# Minibinder mutants against bacterial holo-[acyl-carrier-protein] synthase

An aspartate at the end of a β-strand stands out on this site, a negative charge bordering a sheet rich in hydrophobic side chains. The target is bacterial holo-[acyl-carrier-protein] synthase, and the binder is a 64-residue helical protein.

Target sequence: MTNIGIDLVKISRIQHAVERWGDRFLKRVFSSQEIDYCYQKKGRAIYASLAARFAAKEAFIKAVSEHVQEPVSWKDCEIGILEGGKPTLLVSECFRKQLFDANLQVSLSHDGDYAIALVFLNIQSHK

Starting binder: VPDDDTPAAREGRARIERLLREYVPDADEELIRGIAGLIAGHFPSSERAVAVVRRLLEKLRAQR

Predicted structure:
């Protein structure tokens, strides 16, 4: 059984949040590793990268919330980068144990004014 | 916002649904339709919406 979380985020919404609240917004939503990665880019690409990760966190929340016992927040997942530049989901210890038999996949991108993310949760119950 | 009842818009949503079903054939059909509609509604044309979905899914297939 595969569940799908999706979210779309207008890139300017993230830009406005950063311009208005700076580090308070950034540190509430993102890990230091995520911030460092996004800020290696220039101009609008910074905000597109942040928006894509925000969408991925929202998509993660939607995909897993009915399969876990606690409310899920933005910092319960971090978008990591594997060798070769592939994104991965790094899940907090609490939810990693609850999702032990699950496979999680993430894909994220942006196009025009929007960032988009898909999270796939596959629960293997056929053993 | 373009008409989402046009033949082109309906075909665009159907293409997105097929792409998603090919990747996750065991996903709920109402969920697939909802996702396709959401994506199609956020891009200015069906071709851009389909291209975005194809790009997202191609990245995932490369990991298998």

That aspartate is the target's Asp111, which the starting binder meets with Arg48. All structures and outcomes here come from computation, and none has been measured. Mutations are always in the binder, and each mutant is built on the running best.

## 1. Mutant D26E, L56V, R64K

Loop residues Asp26 and Arg64 hydrogen-bond to the target, the first at Met1 and Thr2, the second at Gln105. Leu56, in helix 3, rests on target Ser107, Leu108, Ile116 and Leu118. The mutant is a large predicted regression from the running best and has no reliable pose. Valine may be too short to cover the sheet, though any of the three mutations could be responsible.

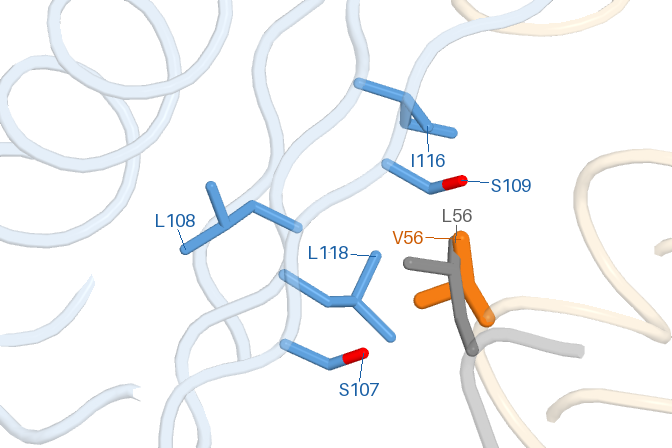
L56V beside target Ser107, Leu108, Ser109, Ile116 and Leu118, with the old side chain gray, the new one orange and target residues blue. These views use one predicted model apiece and draw its polar contacts as dashes; a bond that most other predictions lack is treated as absent in the text.

## 2. Mutant V24M, R48N, L56M

Val24, in the loop after helix 1, touches target Thr2 and Phe120. In helix 3, Arg48 forms the salt bridge to Asp111 and Leu56 covers the sheet. Of the two designs, the running best is by far the better predicted binder. The mutant's placement is uncertain. Asparagine cannot keep the salt bridge, and either methionine might fit poorly.

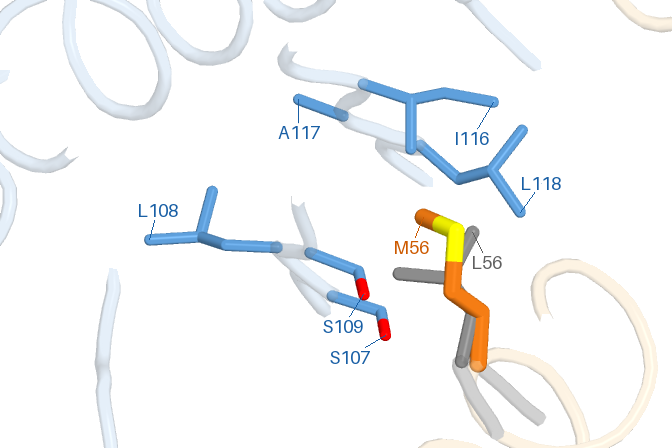
L56M with target Ser107 to Ser109 and Ile116 to Leu118.

## 3. Mutant V24I, R48L, K59E

Val24 and Arg48 start with the same partners, while Lys59 in helix 3 hydrogen-bonds to the backbone of target Leu108. The thing to know about this set is that it greatly weakens the predicted interaction. No dependable pose emerges. Removing two positive charges and adding a negative one near Asp111 may hurt, as may the extra bulk at position 24.

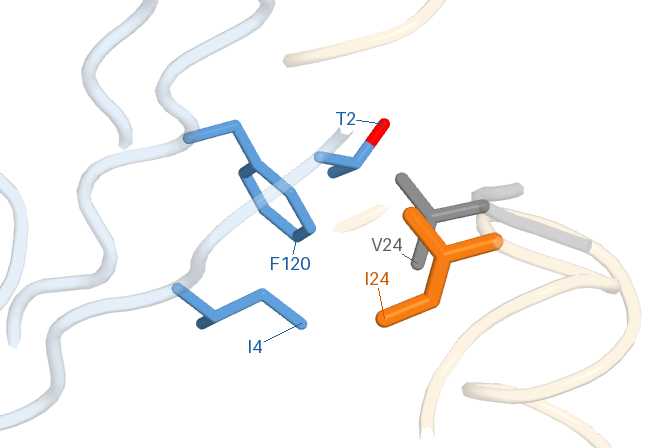
V24I with target Thr2, Ile4 and Phe120.

## 4. Mutant V24A, I39V, F43M

Val24 touches target Thr2 and Phe120, Ile39 in helix 2 touches Ile6 and Ile116, and Phe43 in the following loop touches Leu8 and Asp111. With these mutations in place, the model suggests better binding, and the mutant becomes the running best.

Ala24 keeps both partners, Val39 only grazes Ile6 and Leu8, and Met43 retains Asp111. Binder Leu38 and Val52 come away from Ile6 and Asp111, respectively. The contacts do not explain the gain, though smaller or more flexible side chains may let the helices settle more easily.

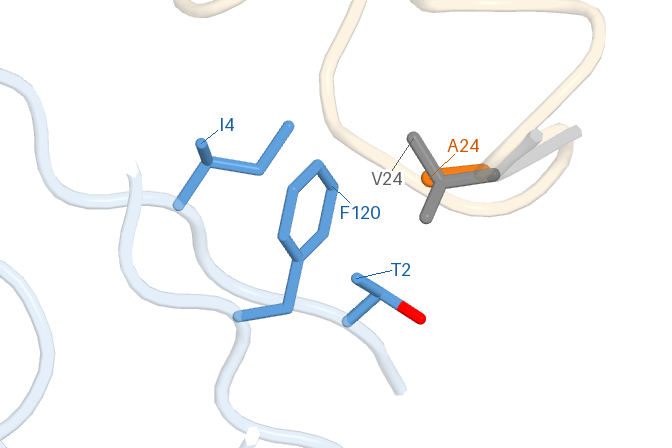
V24A with target Thr2, Ile4 and Phe120.

## 5. Mutant Q63E

Gln63, late in helix 3, lies against target Lys86. The mutant's predicted affinity comes out about even with the running best, which stays. Glu63 touches the same lysine without forming a salt bridge, so the added charge appears to offer little.

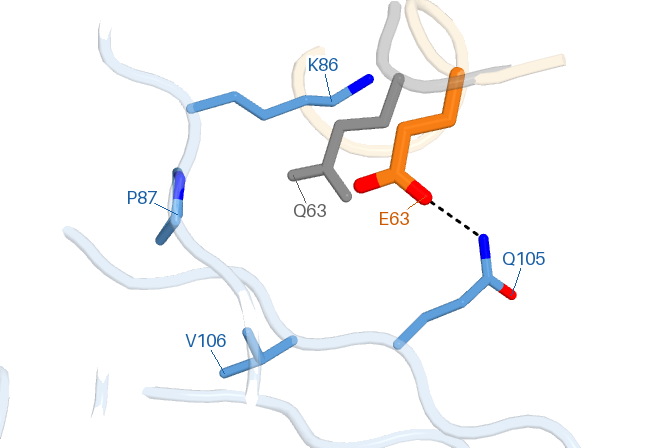
Q63E with target Lys86, Pro87, Gln105 and Val106.

## 6. Mutant Y23A, L56Y, R64Q

Tyr23 in helix 1 hydrogen-bonds to target Gln105 and leans on Phe120. Leu56 spans Ser107 to Ser109, Ile116 and Leu118, while Arg64 now only brushes Gln105. The prediction is a steep regression, with no trustworthy pose. Tyrosine may crowd the sheet at position 56, and alanine gives up the ring that meets Phe120.

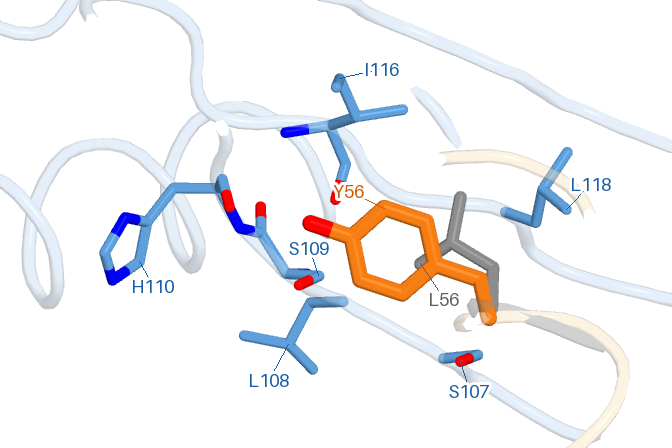
L56Y, laid onto the earlier design's pose, with target Ser107 to His110, Ile116 and Leu118.

## 7. Mutant L60I

Leu60 in helix 3 touches target Ser107 and Phe120. Neither design is clearly the better predicted binder, so the running best stands. Ile60 adds contacts with Gln105, Val106 and Leu118, including a backbone hydrogen bond to Gln105. Binder Tyr23 and Arg55 lose their hydrogen bonds to Gln105 and His110, which may cancel the benefit.

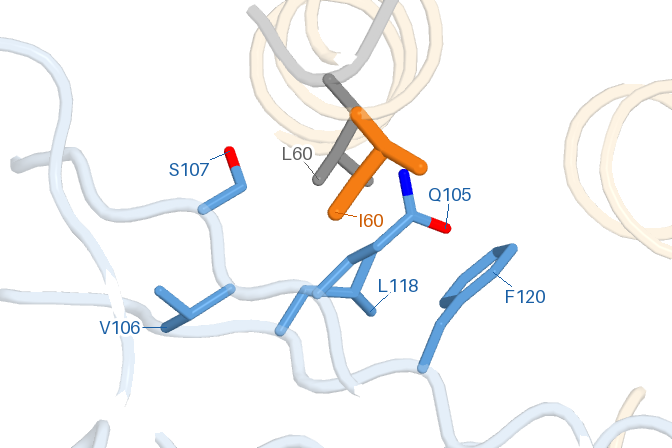
L60I with target Gln105, Val106, Ser107, Leu118 and Phe120.

## 8. Mutant L38Y

Leu38 in helix 2 touches only target Leu8. This mutation strengthens the predicted interaction and is carried forward.

Tyr38 lies along Ile6, Asp7 and Leu8, hydrogen-bonding to Asp7 and the Leu8 backbone. A ring tipped with a hydroxyl probably suits this strand because it serves both greasy and polar groups. Binder Val39 gains packing on Ile6, and Met43 on Leu8 and Tyr114, while Ala24 and Asp26 loosen at the target's N-terminus.

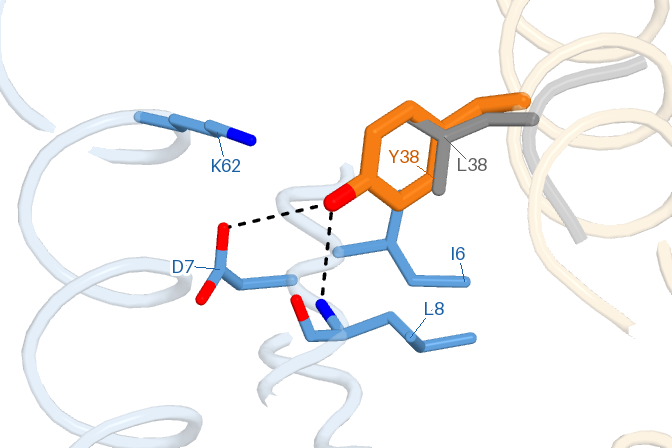
L38Y with target Ile6, Asp7, Leu8 and Lys62.

## 9. Mutant I35M, V39R

Both positions are in helix 2, where Ile35 contacts target Ile4 and Ile6, and Val39 contacts Ile6. The mutant is expected to bind much worse and has no convincing pose. A long, charged arginine seems ill-suited to this isoleucine patch, although the methionine may contribute.

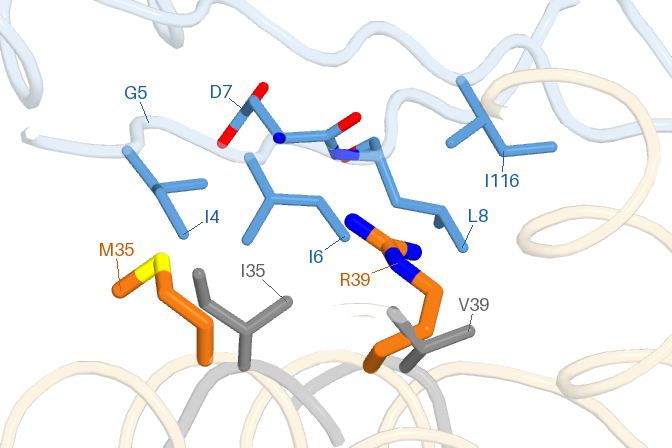
I35M and V39R with target Ile4 to Leu8 and Ile116.

## 10. Mutant Y23F, L31I

Tyr23 meets target Gln105 and Phe120, and Leu31 in helix 2 meets Asn3 and Ile4. Predicted affinity comes out roughly level, and neither mutation is kept. Phe23 holds Phe120 but lacks the hydroxyl for Gln105, while Ile31 scarcely reaches its partners. The mutations could each be neutral or could offset one another.

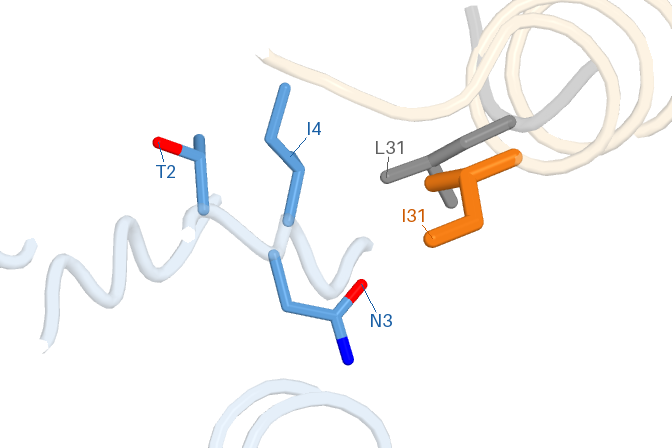
L31I with target Thr2, Asn3 and Ile4.

## 11. Mutant I35E, Y38R, L57A

Ile35 covers target Ile4 and Ile6, Tyr38 runs along Ile6 to Leu8, and Leu57 in helix 3 contacts Leu118 and Phe120. The result is a large predicted regression from the running best.

Glu35 forms a salt bridge with target Lys62 but leaves Ile4. Arg38 pairs with Asp7 yet sits near the like charge of Lys62, and Ala57 hardly reaches Leu118. The new salt bridges apparently cannot repay the lost hydrophobic packing.

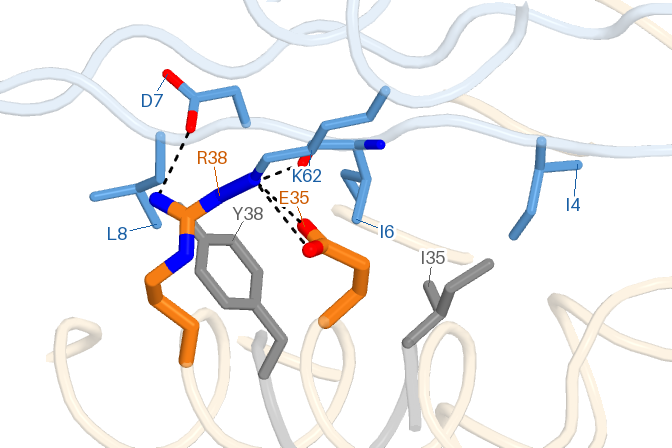
Y38R and I35E with target Ile4, Ile6, Asp7, Leu8 and Lys62.

## 12. Mutant Y38R, H42V

Tyr38 hydrogen-bonds to target Asp7 and Leu8, and His42, a turn further along helix 2, touches Leu8. The prediction favors neither design, and the running best stays.

Arg38 again pairs with Asp7 close to Lys62, this time also touching Leu8. Val42 contacts Leu8 and Tyr114. Unless valine is compensating, this suggests that mutant 11 suffers mainly from I35E or L57A.

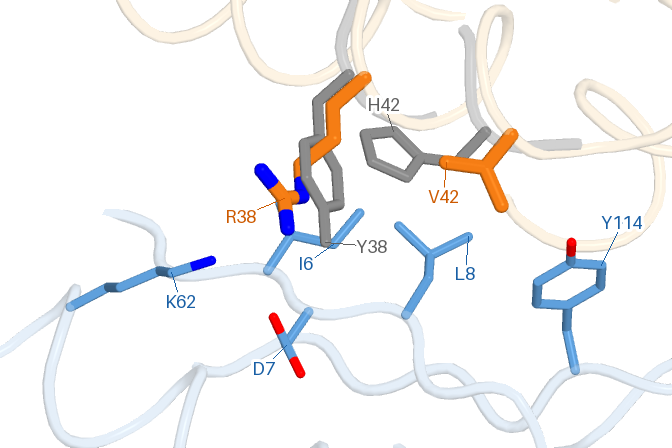
Y38R and H42V with target Ile6, Asp7, Leu8, Lys62 and Tyr114.

## 13. Mutant Y23F, D28S

Tyr23 contacts target Gln105 and Phe120, whereas loop residue Asp28 has no lasting partner on the target. The pair strengthens the predicted interaction, giving a new running best.

Phe23 keeps Phe120, and Ser28 stays clear of the target. As in mutant 10, binder Leu60 gains Val106, while Ala24, Asp26 and Leu57 lose contacts. The outcomes differ, so D28S may help indirectly or L31I may have masked a benefit of Y23F. The contacts do not settle it.

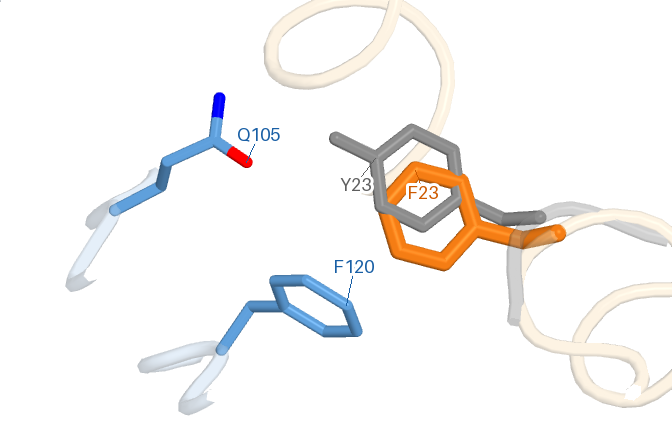
Y23F with target Gln105 and Phe120.

## 14. Mutant V1P, K59E

Val1, at the binder's N-terminus, makes no consistent target contact, and Lys59 hydrogen-bonds to the backbone of target Leu108. With both mutations in place, modelled binding is about the same, and the running best is retained.

Pro1 remains free, Glu59 only skims Ser107, and binder Arg55 loses its bond to His110. The lysine's hydrogen bond thus looks dispensable here, hinting that mutant 3 suffers more from its other mutations.

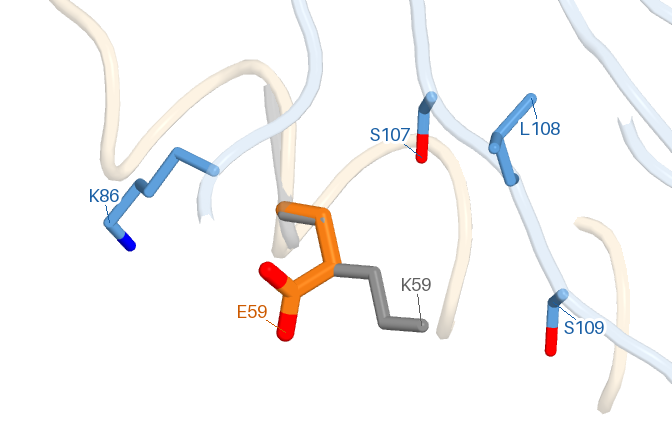
K59E with target Lys86, Ser107, Leu108 and Ser109.

## 15. Mutant L31H, L56W

Leu31 lies on target Asn3 and Ile4, and Leu56 on Ser107 to Ser109, Ile116 and Leu118. Predicted affinity comes out far behind the running best, with no reliable pose. Tryptophan may be too large for its space, and histidine too polar for Ile4.

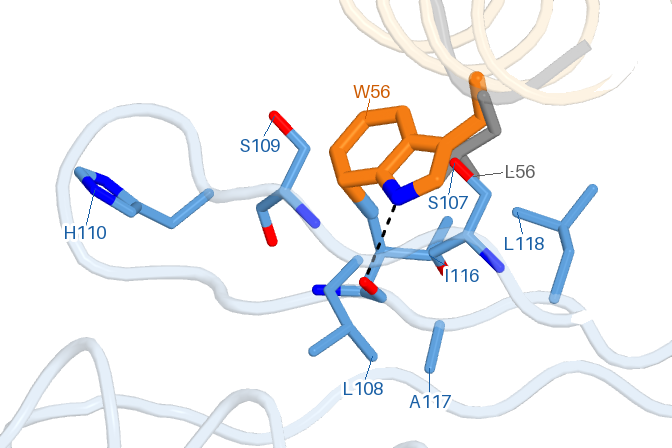
L56W with target Ser107 to His110 and Ile116 to Leu118.

## 16. Mutant A24I

Ala24 sits just within reach of target Thr2, Ile4 and Phe120. The mutant is a predicted regression and is not kept. Ile24 packs on Ile4 and Phe120, but binder Leu31 loses Ile4, so the larger side chain may displace a useful neighbor. This fits the results for methionine and isoleucine in mutants 2 and 3.

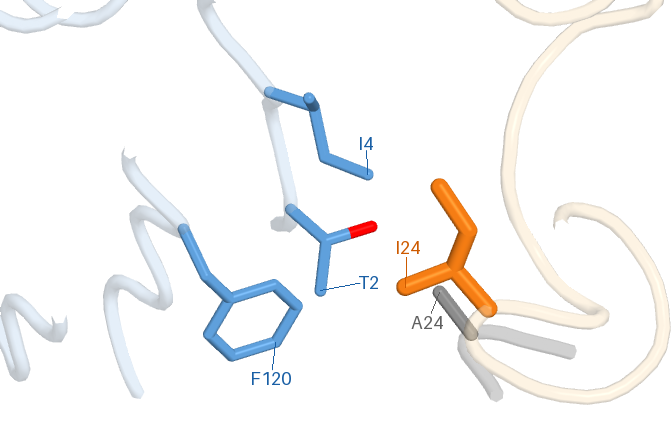
A24I with target Thr2, Ile4 and Phe120.

## The best design

Mutant 13 is the best overall, carrying Y23F, V24A, D28S, L38Y, I39V and F43M. It is predicted to bind far better than the start, and its interface is modelled with confidence.

Final binder: VPDDDTPAAREGRARIERLLREFAPDASEELIRGIAGYVAGHMPSSERAVAVVRRLLEKLRAQR

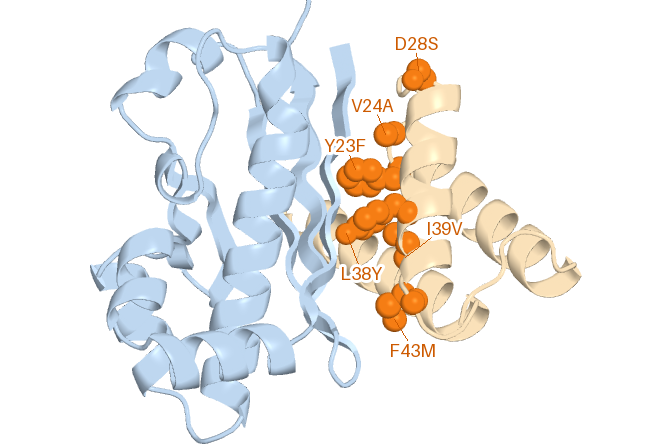
The final complex, with the target pale blue, the binder pale orange and side chains that differ from the start as orange spheres.

## What the target wants

The predictions favor hydrophobic side chains of moderate size across the target's sheet. Binder Leu31, Ile35 and Val39 cover Ile4 and Ile6, while Val52 and Leu56 cover Ile116 and Leu118. Every mutant replacing Leu56 falls far behind, though each carries other mutations. The same caveat applies to Arg48, whose salt bridge with target Asp111 looks worth keeping.

At binder position 38, the predictions favor a long side chain that can bond to target Asp7. Tyrosine gives the only gain traced to a single mutation, and arginine holds level alongside H42V. Around the rim, the favored combination has a ring at 23 against target Phe120, a small residue at 24, and methionine at 43 against Leu8, Asp111 and Tyr114. Positions 59, 60 and 63 tolerate the substitutions tried.

The predictions argue against bulk at 24 and, less directly, against large aromatics at 56, charges at 35 or 39, and trading hydrophobic packing for salt bridges.